The target is a bacterial DUF2750 domain-containing protein, or possibly one domain of it. The site is a largely helical surface that brings together stretches near both ends of the sequence, and the binder is an antibody Fv.

Target sequence: MSLPKQAIDSIVKLSAKERLDYSIKTISGIETLYLLDGKDDWICLQDDEGKEYLMIFPESEFAELALQWNPQALRIDEMELENFLEDTVPLMSESNIRLAIFPIDEKTETIILDPIEFAKMINDYFYEWYGDEFDLPYLLER

Starting design: VH: QVQLVQSGAEVKKPGSSVKVSCKASGGTFSRDYHHWVRQAPGQGLEWIGRIVPIYDYTNYNQKFKGRATITADKSTSTAYMELSSLRSEDTAVYYCARFAFDHHDQQYYWGQGTLVTVSS VL: QIQLTQSPSSLSASVGDRVTITCSASSSSIDFYWYQQKPGKAPKAWIYYINILASGVPSRFSGSGSGTDYTLTISSLQPEDFATYYCQQESPLSLTFGGGTKVEIK

Predicted structure:
Amino acid sequence: MSLPKQAIDSIVKLSAKERLDYSIKTISGIETLYLLDGKDDWICLQDDEGKEYLMIFPESEFAELALQWNPQALRIDEMELENFLEDTVPLMSESNIRLAIFPIDEKTETIILDPIEFAKMINDYFYEWYGDEFDLPYLLER
Amino acid sequence: QVQLVQSGAEVKKPGSSVKVSCKASGGTFSRDYHHWVRQAPGQGLEWIGRIVPIYDYTNYNQKFKGRATITADKSTSTAYMELSSLRSEDTAVYYCARFAFDHHDQQYYWGQGTLVTVSS
Amino acid sequence: QIQLTQSPSSLSASVGDRVTITCSASSSSIDFYWYQQKPGKAPKAWIYYINILASGVPSRFSGSGSGTDYTLTISSLQPEDFATYYCQQESPLSLTFGGGTKVEIK
């Protein structure tokens, strides 16, 4: 069963900050997130300075909408949250790639986070709402 | 579809305890927020507490801390609320409310309510 | 602890009127909801995440938020809309309801 069109239409109208908050809640509650995948690598946005941003989405329907304005994307990649935090976050941090949280099109403002900052936000959410947290060594080193 | 069915009405004496059950169907019981809310006759809604079953994590309204105990049985998808040392002002309809975490259904669902009457 | 001040506590309006109910919170959050409750019935989810209508809710209803101020609006009141409406906000440690607004049809 997919999200109702009415819900999709309303959620994409949330502000950048509200989409971040929605994403943290939804990703934490479902423990899954979505990426756009290309031929060899995940699809990143690029700014005027050539910096790369990995797009992440809280639900597959929003990743599907993003396929429409990302012609290099071949598929949606569903990832378990624990794997993202343990493997992908360190990889993105070492590669100096930031995260774009729930972009809705090419022109609307989107929150950009350092991967480690995103991981801390998820861990803080888990601690506050579930009384639990992920064991992430890279958070302790900072 | 998400459905919540509560146990039947109860009549209690002051000083006793009551345990209300809420059987959930559909959705992701163990990951969901399960709340208990009461409504005294002619009054508004009052939150008692919450459990997230997978983490066995509870939070209580301070007013009820020490008297309310919220538990969940994941194997039967049932949440429970027990209120001890009952007083006449505890007469209310007790509701369970569930925030279902589902990729396709993120909203609150309510049980039908359980009337608890405390009379001397 | 979250503080929610809902106003008015009651109102009386005619069919076709525009009705606005307000709720003021101590902090802003997407975890803000509205419920409709009719006598003898459980509350029903009406608006979630500030402005998303629950399934089956007529389009004459809308929700909005600005800072810590939230509103529920009925653009053209219908006889079936008489009910008590509650706002609600949730944080990790608590869940708070507004005092409710009873909407009566003249």
């Amino acid at each position: 069963m997919s999200l109702p069109k009415q819900a999709i239409d309303s959620i994409v109208k949330l502000s950048a900050k509200e989409r971040l908050d929605y994403s943290i809640k939804t990703i934490s509650g479902i423990e899954t997130l979505y990426l756009l995948d290309g031929k060899d690598d995940w699809i990143c946005l690029q700014d005027d300075e050539g910096k790369e941003y990995l797009m992440i989405f809280p639900e597959s329907e929003f990743a599907e909408l993003a396929l429409q304005w990302n012609p290099q994307a071949l598929r949606i990649d569903e990832m378990e949250l624990e794997n993202f935090l343990e493997d992908t976050v360190p990889l993105m941090s070492e590669s100096n790639i930031r995260l774009a949280i729930f972009p809705i099109d090419e022109k609307t403002e989107t929150i950009i986070l350092d991967p480690i900052e995103f991981a801390k936000m998820i861990n803080d959410y888990f601690y506050e709402w579930y009384g639990d947290e992920f064991d992430l060594p890279y958070l302790l080193e900072r | 579809q998400v459905q919540l069915v509560q146990s039947g009405a109860e009549v209690k004496k002051p000083g006793s305890s009551v345990k209300v059950s809420c059987k959930a169907s559909g959705g992701t019981f163990s990951r969901d927020y399960h709340h208990w809310v009461r409504q005294a006759p002619g009054q508004g809604l009052e939150w008692i507490g919450r459990i997230v079953p997978i983490y066995d994590y509870t939070n209580y309204n301070q007013k009820f801390k020490g008297r309310a105990t919220i538990t969940a049985d994941k194997s039967t998808s049932t949440a429970y609320m027990e209120l001890s040392s009952l007083r006449s002002e505890d007469t209310a309809v007790y509701y369970c409310a569930r925030f279902a975490f589902d990729h396709h259904d993120q909203q609150y669902y309510w049980g039908q309510g359980t009337l608890v009457t405390v009379s001397s | 602890q979250i503080q929610l001040t809902q106003s008015p506590s009651s109102l009386s309006a005619s069919v076709g009127d525009r009705v606005t109910i307000t709720c003021s919170a101590s902090s802003s959050s997407i975890d803000f909801y509205w419920y409709q409750q009719k006598p003898g019935k459980a509350p029903k989810a009406w608006i979630y995440y500030i402005n998303i209508l629950a399934s089956g809710v007529p389009s004459r209803f809308s929700g909005s938020g600005s800072g810590t101020d939230y509103t529920l609006t009925i653009s053209s009141l219908q006889p079936e809309d008489f009910a008590t409406y509650y706002c609600q906000q949730e944080s990790p440690l608590s869940l708070t309801f507004g005092g409710g607004t009873k909407v009566e049809i003249k």

Nothing here is measured in a lab: every structure and outcome is a computed prediction. Numbering runs sequentially along each chain, not by an antibody scheme. Binder residues carry VH or VL, and unlabelled residues belong to the target.

At the start, the first two VH loops and the third VL loop gather around Trp129 and Tyr130. Both chains surround Lys25, while the second VL loop reaches the helix bearing Ala7, Ser10 and Ile11.

The first mutant changes VH tyrosine 57 to leucine, VH alanine 100 to aspartate, VH aspartate 102 to glutamate and VL proline 92 to serine. This is expected to weaken the complex greatly. VH Tyr57 lies against Trp129, Tyr130 and Gly131, whereas leucine reaches only Tyr130, and VH His103 and VH His104 also lose packing. VL Ser92 keeps proline's partners, and VH positions 100 and 102 have little or no contact either way. Losing the broad ring may matter, but the substitutions cannot be separated. The starting design stays.

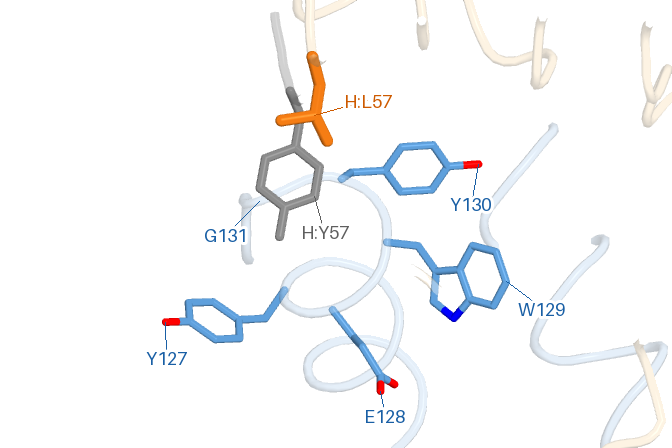
VH tyrosine 57 to leucine beside Trp129, Tyr130 and Gly131, with the old side chain gray, the new one orange and target residues blue. The close-ups each come from a single predicted structure, whose polar contacts are dashed; the text follows the consensus of the predictions, so the two can differ.

With VL tyrosine 48 to isoleucine and VL proline 92 to aspartate, predicted binding is weaker than in the starting design. VL Pro92 in CDR-L3 rests against Glu128 and Trp129, while aspartate puts a negative charge near Glu128, where repulsion is likely. The framework substitution at VL 48 removes a glancing contact with Ala7. Neither is kept.

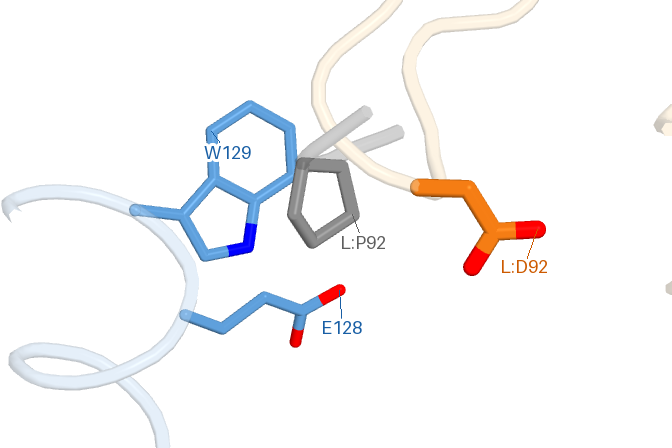
VL proline 92 to aspartate beside Glu128 and Trp129.

The modelled effect of VL tyrosine 49 to alanine with VL isoleucine 52 to glycine is a large reduction in binding. In CDR-L2, VL Tyr49 covers Tyr22 and Lys25, and VL Ile52 meets Ala7, Ser10 and Ile11. Trimming both presumably strips away useful packing, though the mutant cannot be placed reliably enough to read new contacts. It is dropped.

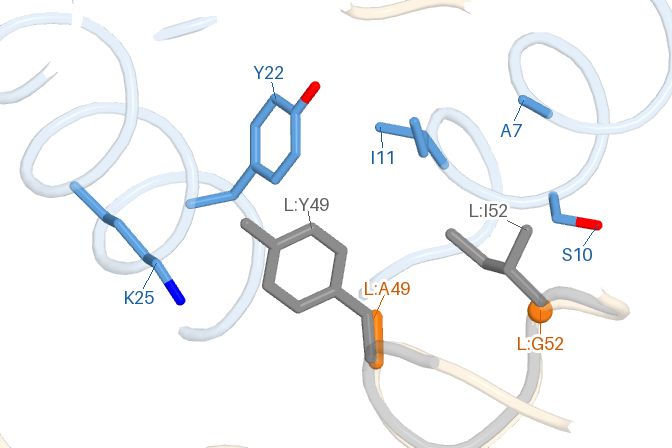
VL tyrosine 49 to alanine and VL isoleucine 52 to glycine, overlaid on the earlier pose near Ala7, Ser10, Ile11, Tyr22 and Lys25.

Changing VH aspartate 102 to arginine and VL leucine 53 to phenylalanine seems, in the prediction, to leave binding about as strong as before. The aspartate only brushes Ile30, whereas arginine packs against it and hydrogen bonds to Tyr34. However, VH His103 loses Ile30 and VH His104 loses Met1, so gains and losses may cancel. VL Phe53 finds no lasting partner. The starting design remains the best design so far.

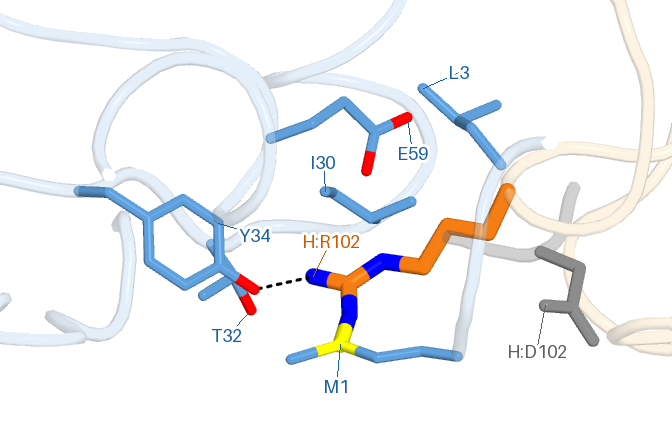
VH aspartate 102 to arginine near Met1, Ile30 and Tyr34.

VH arginine 31 to serine with VH tyrosine 33 to methionine is expected to leave the strength of the complex roughly unchanged. Serine gives up a salt bridge to Glu31. Methionine loses the hydrogen bond to Tyr125 but still lies against Trp129 and Tyr130, suggesting that packing matters more in CDR-H1 than these polar links. The pair is not carried forward.

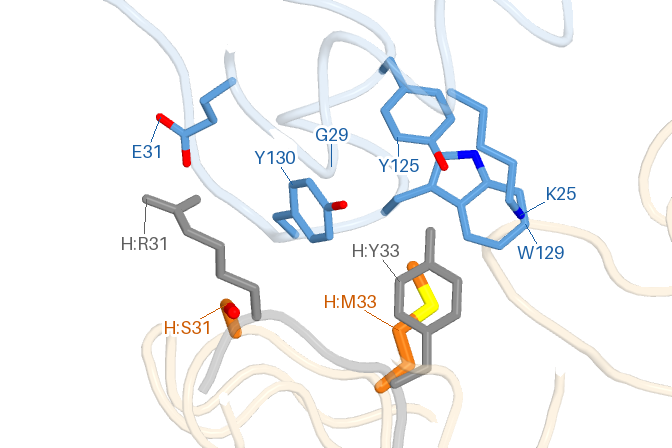
VH arginine 31 to serine and VH tyrosine 33 to methionine, with Glu31, Tyr125, Trp129 and Tyr130.

In the mutant with VH arginine 50 to serine and VH phenylalanine 101 to threonine, computed binding is weaker than at the start. Serine does not reach Trp129 as the long arginine does. In CDR-H3, VH Phe101 spans Lys25 and Gly29, but threonine keeps only Gly29. Either loss could be responsible, and both substitutions are discarded.

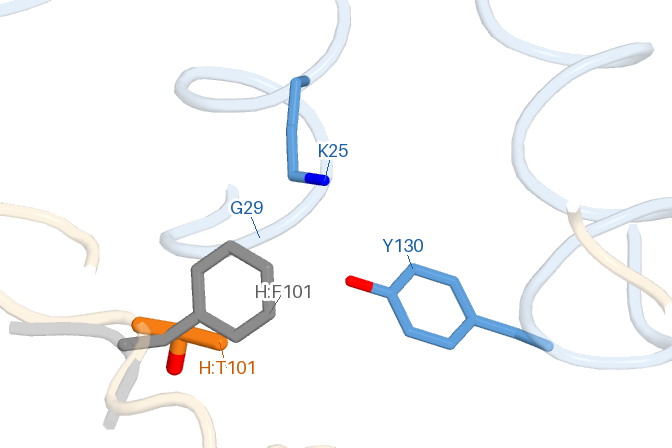
VH phenylalanine 101 to threonine near Lys25, Gly29 and Tyr130.

The predicted effect of VH arginine 50 to leucine with VL isoleucine 30 to arginine is a steep drop in binding. Beforehand, VH Arg50 touches Trp129 and VL Ile30 nestles among Glu18, Asp21 and Tyr22. Arginine might look suited to those acids, but it may fit less well than a compact hydrophobic group. With no dependable pose for the mutant, that remains a guess. The starting design stands.

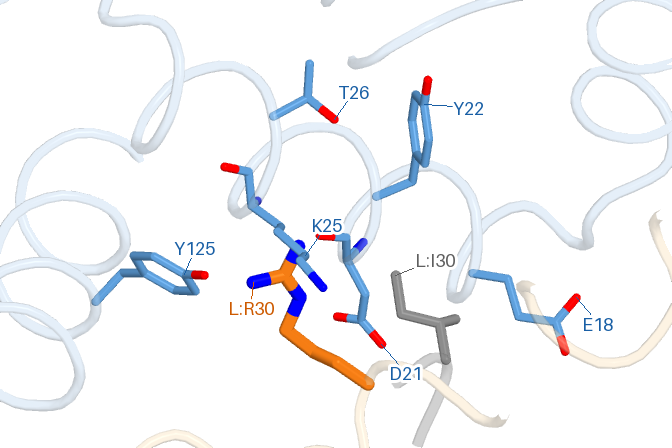
VL isoleucine 30 to arginine, overlaid on the earlier pose near Glu18, Asp21 and Tyr22.

With VH aspartate 102 to glutamate and VL asparagine 51 to leucine, the modelled Fv appears to bind more strongly than the starting design. VL Asn51 only grazes Ser10 and Leu14, while leucine settles against both. VL Ile50 also gains contact with Glu18, and VH Gln106 a hydrogen bond to Tyr22. Since VH Glu102 has no stable contact, hydrophobic packing is the likelier explanation, though it is not tested alone. Both substitutions are kept in the new best design so far.

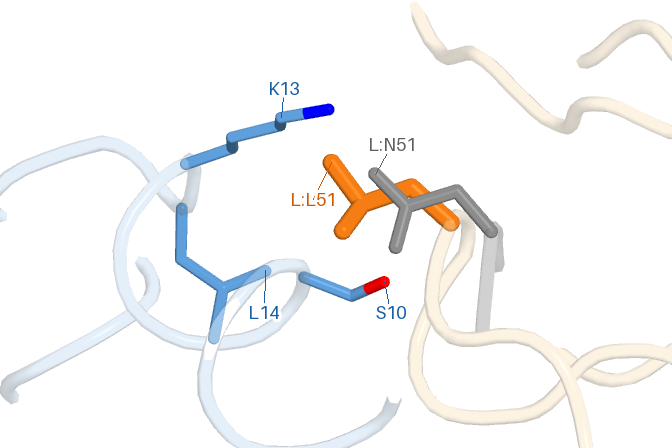
VL asparagine 51 to leucine beside Ser10, Lys13 and Leu14.

On that background, VL glutamate 90 to arginine with VL serine 91 to glycine is expected to weaken the complex severely. Both positions meet Trp129 much as before, but across the Fv, VH Arg50 loses its packing against Trp129 and VH Arg31 against Glu31. The charge reversal or a more flexible loop may disturb the neighbouring chain. The mutant is set aside.

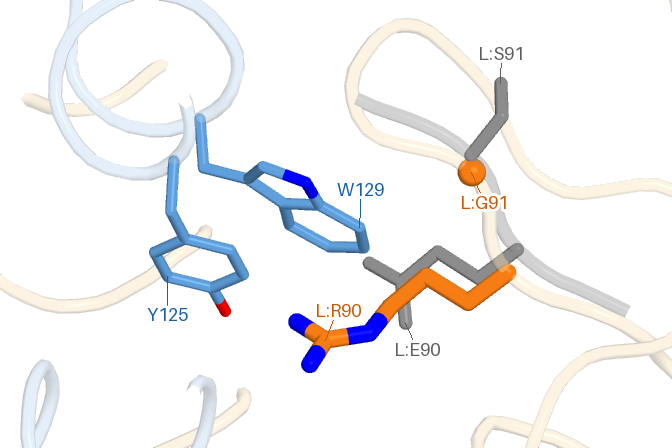
VL glutamate 90 to arginine and VL serine 91 to glycine near Tyr125 and Trp129.

In the mutant with VH histidine 103 to tyrosine and VL glutamate 90 to leucine, predicted binding is weaker than in the best design so far. There VH His103 leans on Tyr34, whereas tyrosine meets Met1 instead. VL Leu90 still touches Trp129. These contacts do not clearly explain the decline, and neither substitution is retained.

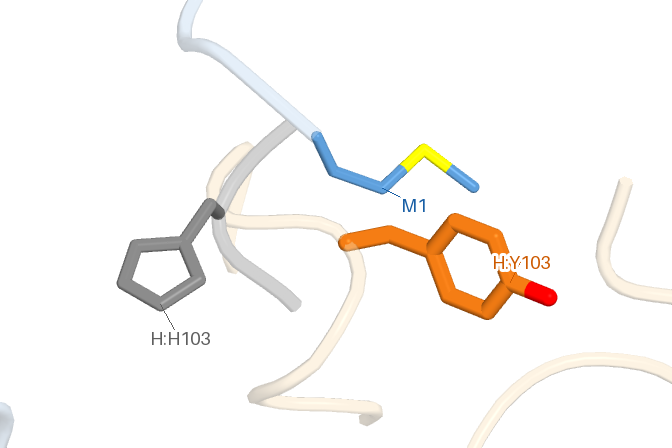
VH histidine 103 to tyrosine beside Met1, with the earlier binder overlaid on the new pose.

The computed effect of VH phenylalanine 101 to leucine with VL proline 92 to valine is a large loss of binding. Leucine, like threonine earlier, holds Gly29 but loses Lys25. Valine keeps the contacts with Glu128 and Trp129, although it lacks proline's backbone restraint. Lost packing and a looser loop are both plausible causes, and the pair is dropped.

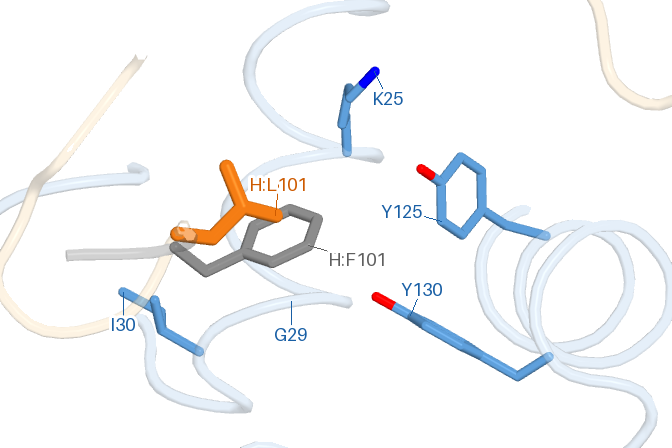
VH phenylalanine 101 to leucine near Lys25, Gly29 and Ile30.

A mutant with VH phenylalanine 101 to tyrosine and VL serine 91 to proline seems, as modelled, to bind far less strongly than the best design so far. Tyrosine contacts Gly29 and Ile30 but no longer Lys25, so even an added hydroxyl may displace the ring. VL Pro91 skims Trp129 as serine does, yet could strain its loop. Neither is adopted.

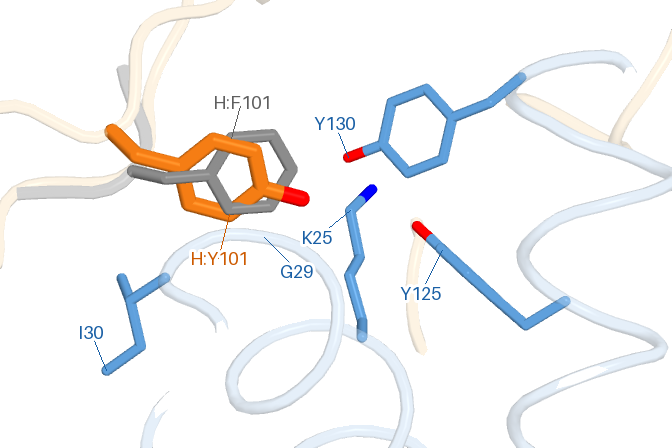
VH phenylalanine 101 to tyrosine near Lys25, Gly29 and Ile30.

Together, VH tyrosine 33 to phenylalanine, VH tyrosine 55 to asparagine, VH tyrosine 57 to phenylalanine and VH histidine 104 to glycine are expected to strengthen the complex. Both phenylalanines preserve the ring packing around Trp129 and Tyr130, although the hydrogen bond to Tyr125 goes. VH Asn55 trades packing against Tyr130 and Asp132 for hydrogen bonds to the backbone of Tyr130 and Gly131. VH Gly104 gives up Met1, and VH Arg50 slips off Trp129. The backbone bonds may outweigh these losses, but no single substitution can be credited. All four go forward.

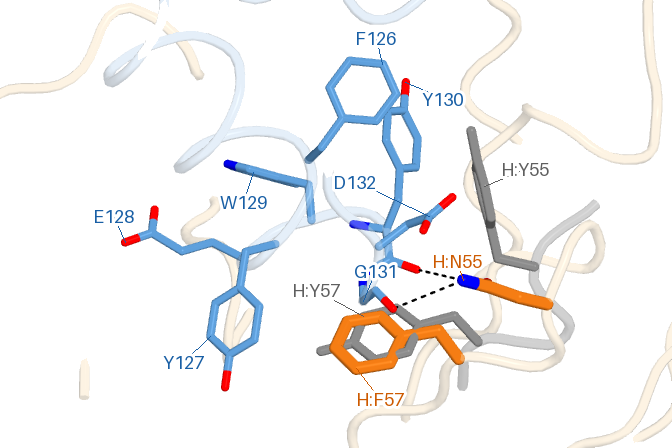
VH tyrosine 55 to asparagine and VH tyrosine 57 to phenylalanine beside Trp129, Tyr130, Gly131 and Asp132.

Judged against that design, the predicted effect of VH asparagine 55 to threonine with VL isoleucine 52 to valine is an improvement in binding. Threonine, with both a hydroxyl and a methyl group, keeps the bond to the Tyr130 backbone and exchanges the one to Gly131 for packing against Tyr130 and Asp132. Valine sits on Ala7 and Ser10 instead of Ser10 and Ile11. VL Leu53 gains a backbone hydrogen bond to Gln6, perhaps because its smaller neighbour lets the loop approach, and VH Arg50 returns to Trp129. Both substitutions are kept, and either may contribute.

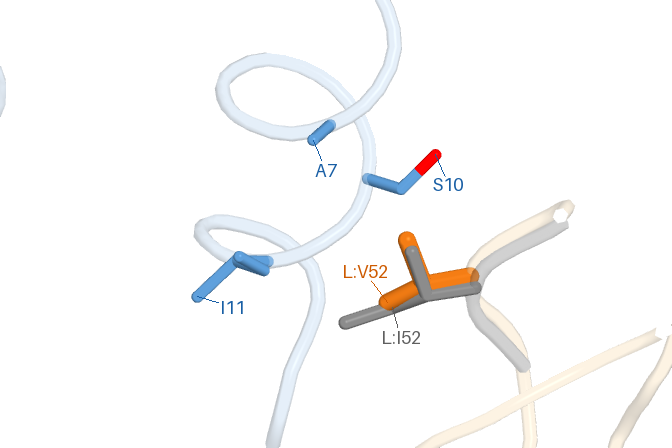
VL isoleucine 52 to valine beside Ala7, Ser10 and Ile11.

That mutant is the best overall, with predicted binding far stronger than at the start and a confidently modelled interface. It carries VH Phe33, VH Thr55, VH Phe57, VH Glu102, VH Gly104, VL Leu51 and VL Val52.

Final design: VH: QVQLVQSGAEVKKPGSSVKVSCKASGGTFSRDFHHWVRQAPGQGLEWIGRIVPITDFTNYNQKFKGRATITADKSTSTAYMELSSLRSEDTAVYYCARFAFEHGDQQYYWGQGTLVTVSS VL: QIQLTQSPSSLSASVGDRVTITCSASSSSIDFYWYQQKPGKAPKAWIYYILVLASGVPSRFSGSGSGTDYTLTISSLQPEDFATYYCQQESPLSLTFGGGTKVEIK

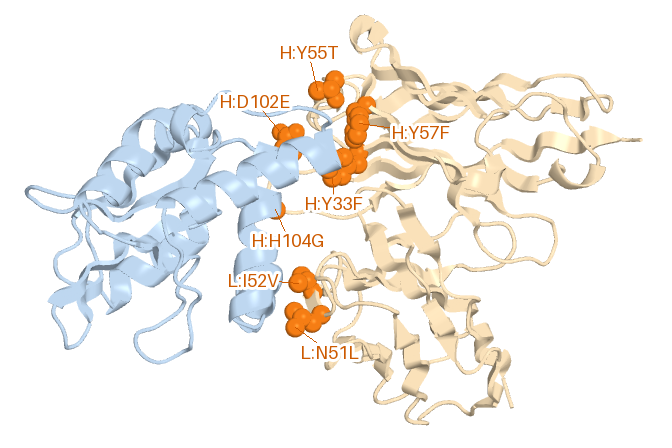
The whole final complex, with the target pale blue, the binder pale orange and side chains that differ from the start as orange spheres.

Although every substitution comes in company, the predictions favor a recognizable arrangement. Around Trp129 and Tyr130 they favor broad packing: an aromatic ring at VH 57, a ring or methionine at VH 33, and support from VH Arg50, VL Glu90 and VL Pro92. A small polar side chain at VH 55 can bond to the target's backbone, while the link to Tyr125 appears dispensable.

At Lys25 they favor keeping VH Phe99, VH Phe101 and VL Tyr49 against the lysine, with a salt bridge from VL Asp31 and a hydrogen bond from VL Tyr33. Along the N-terminal helices they favor aliphatic side chains at VL 30, 51 and 52. They argue against an acid facing Glu128, arginine at VL 30 or 90, trimming VL 49 and 52 together, and replacements of VH Phe101 that let go of Lys25.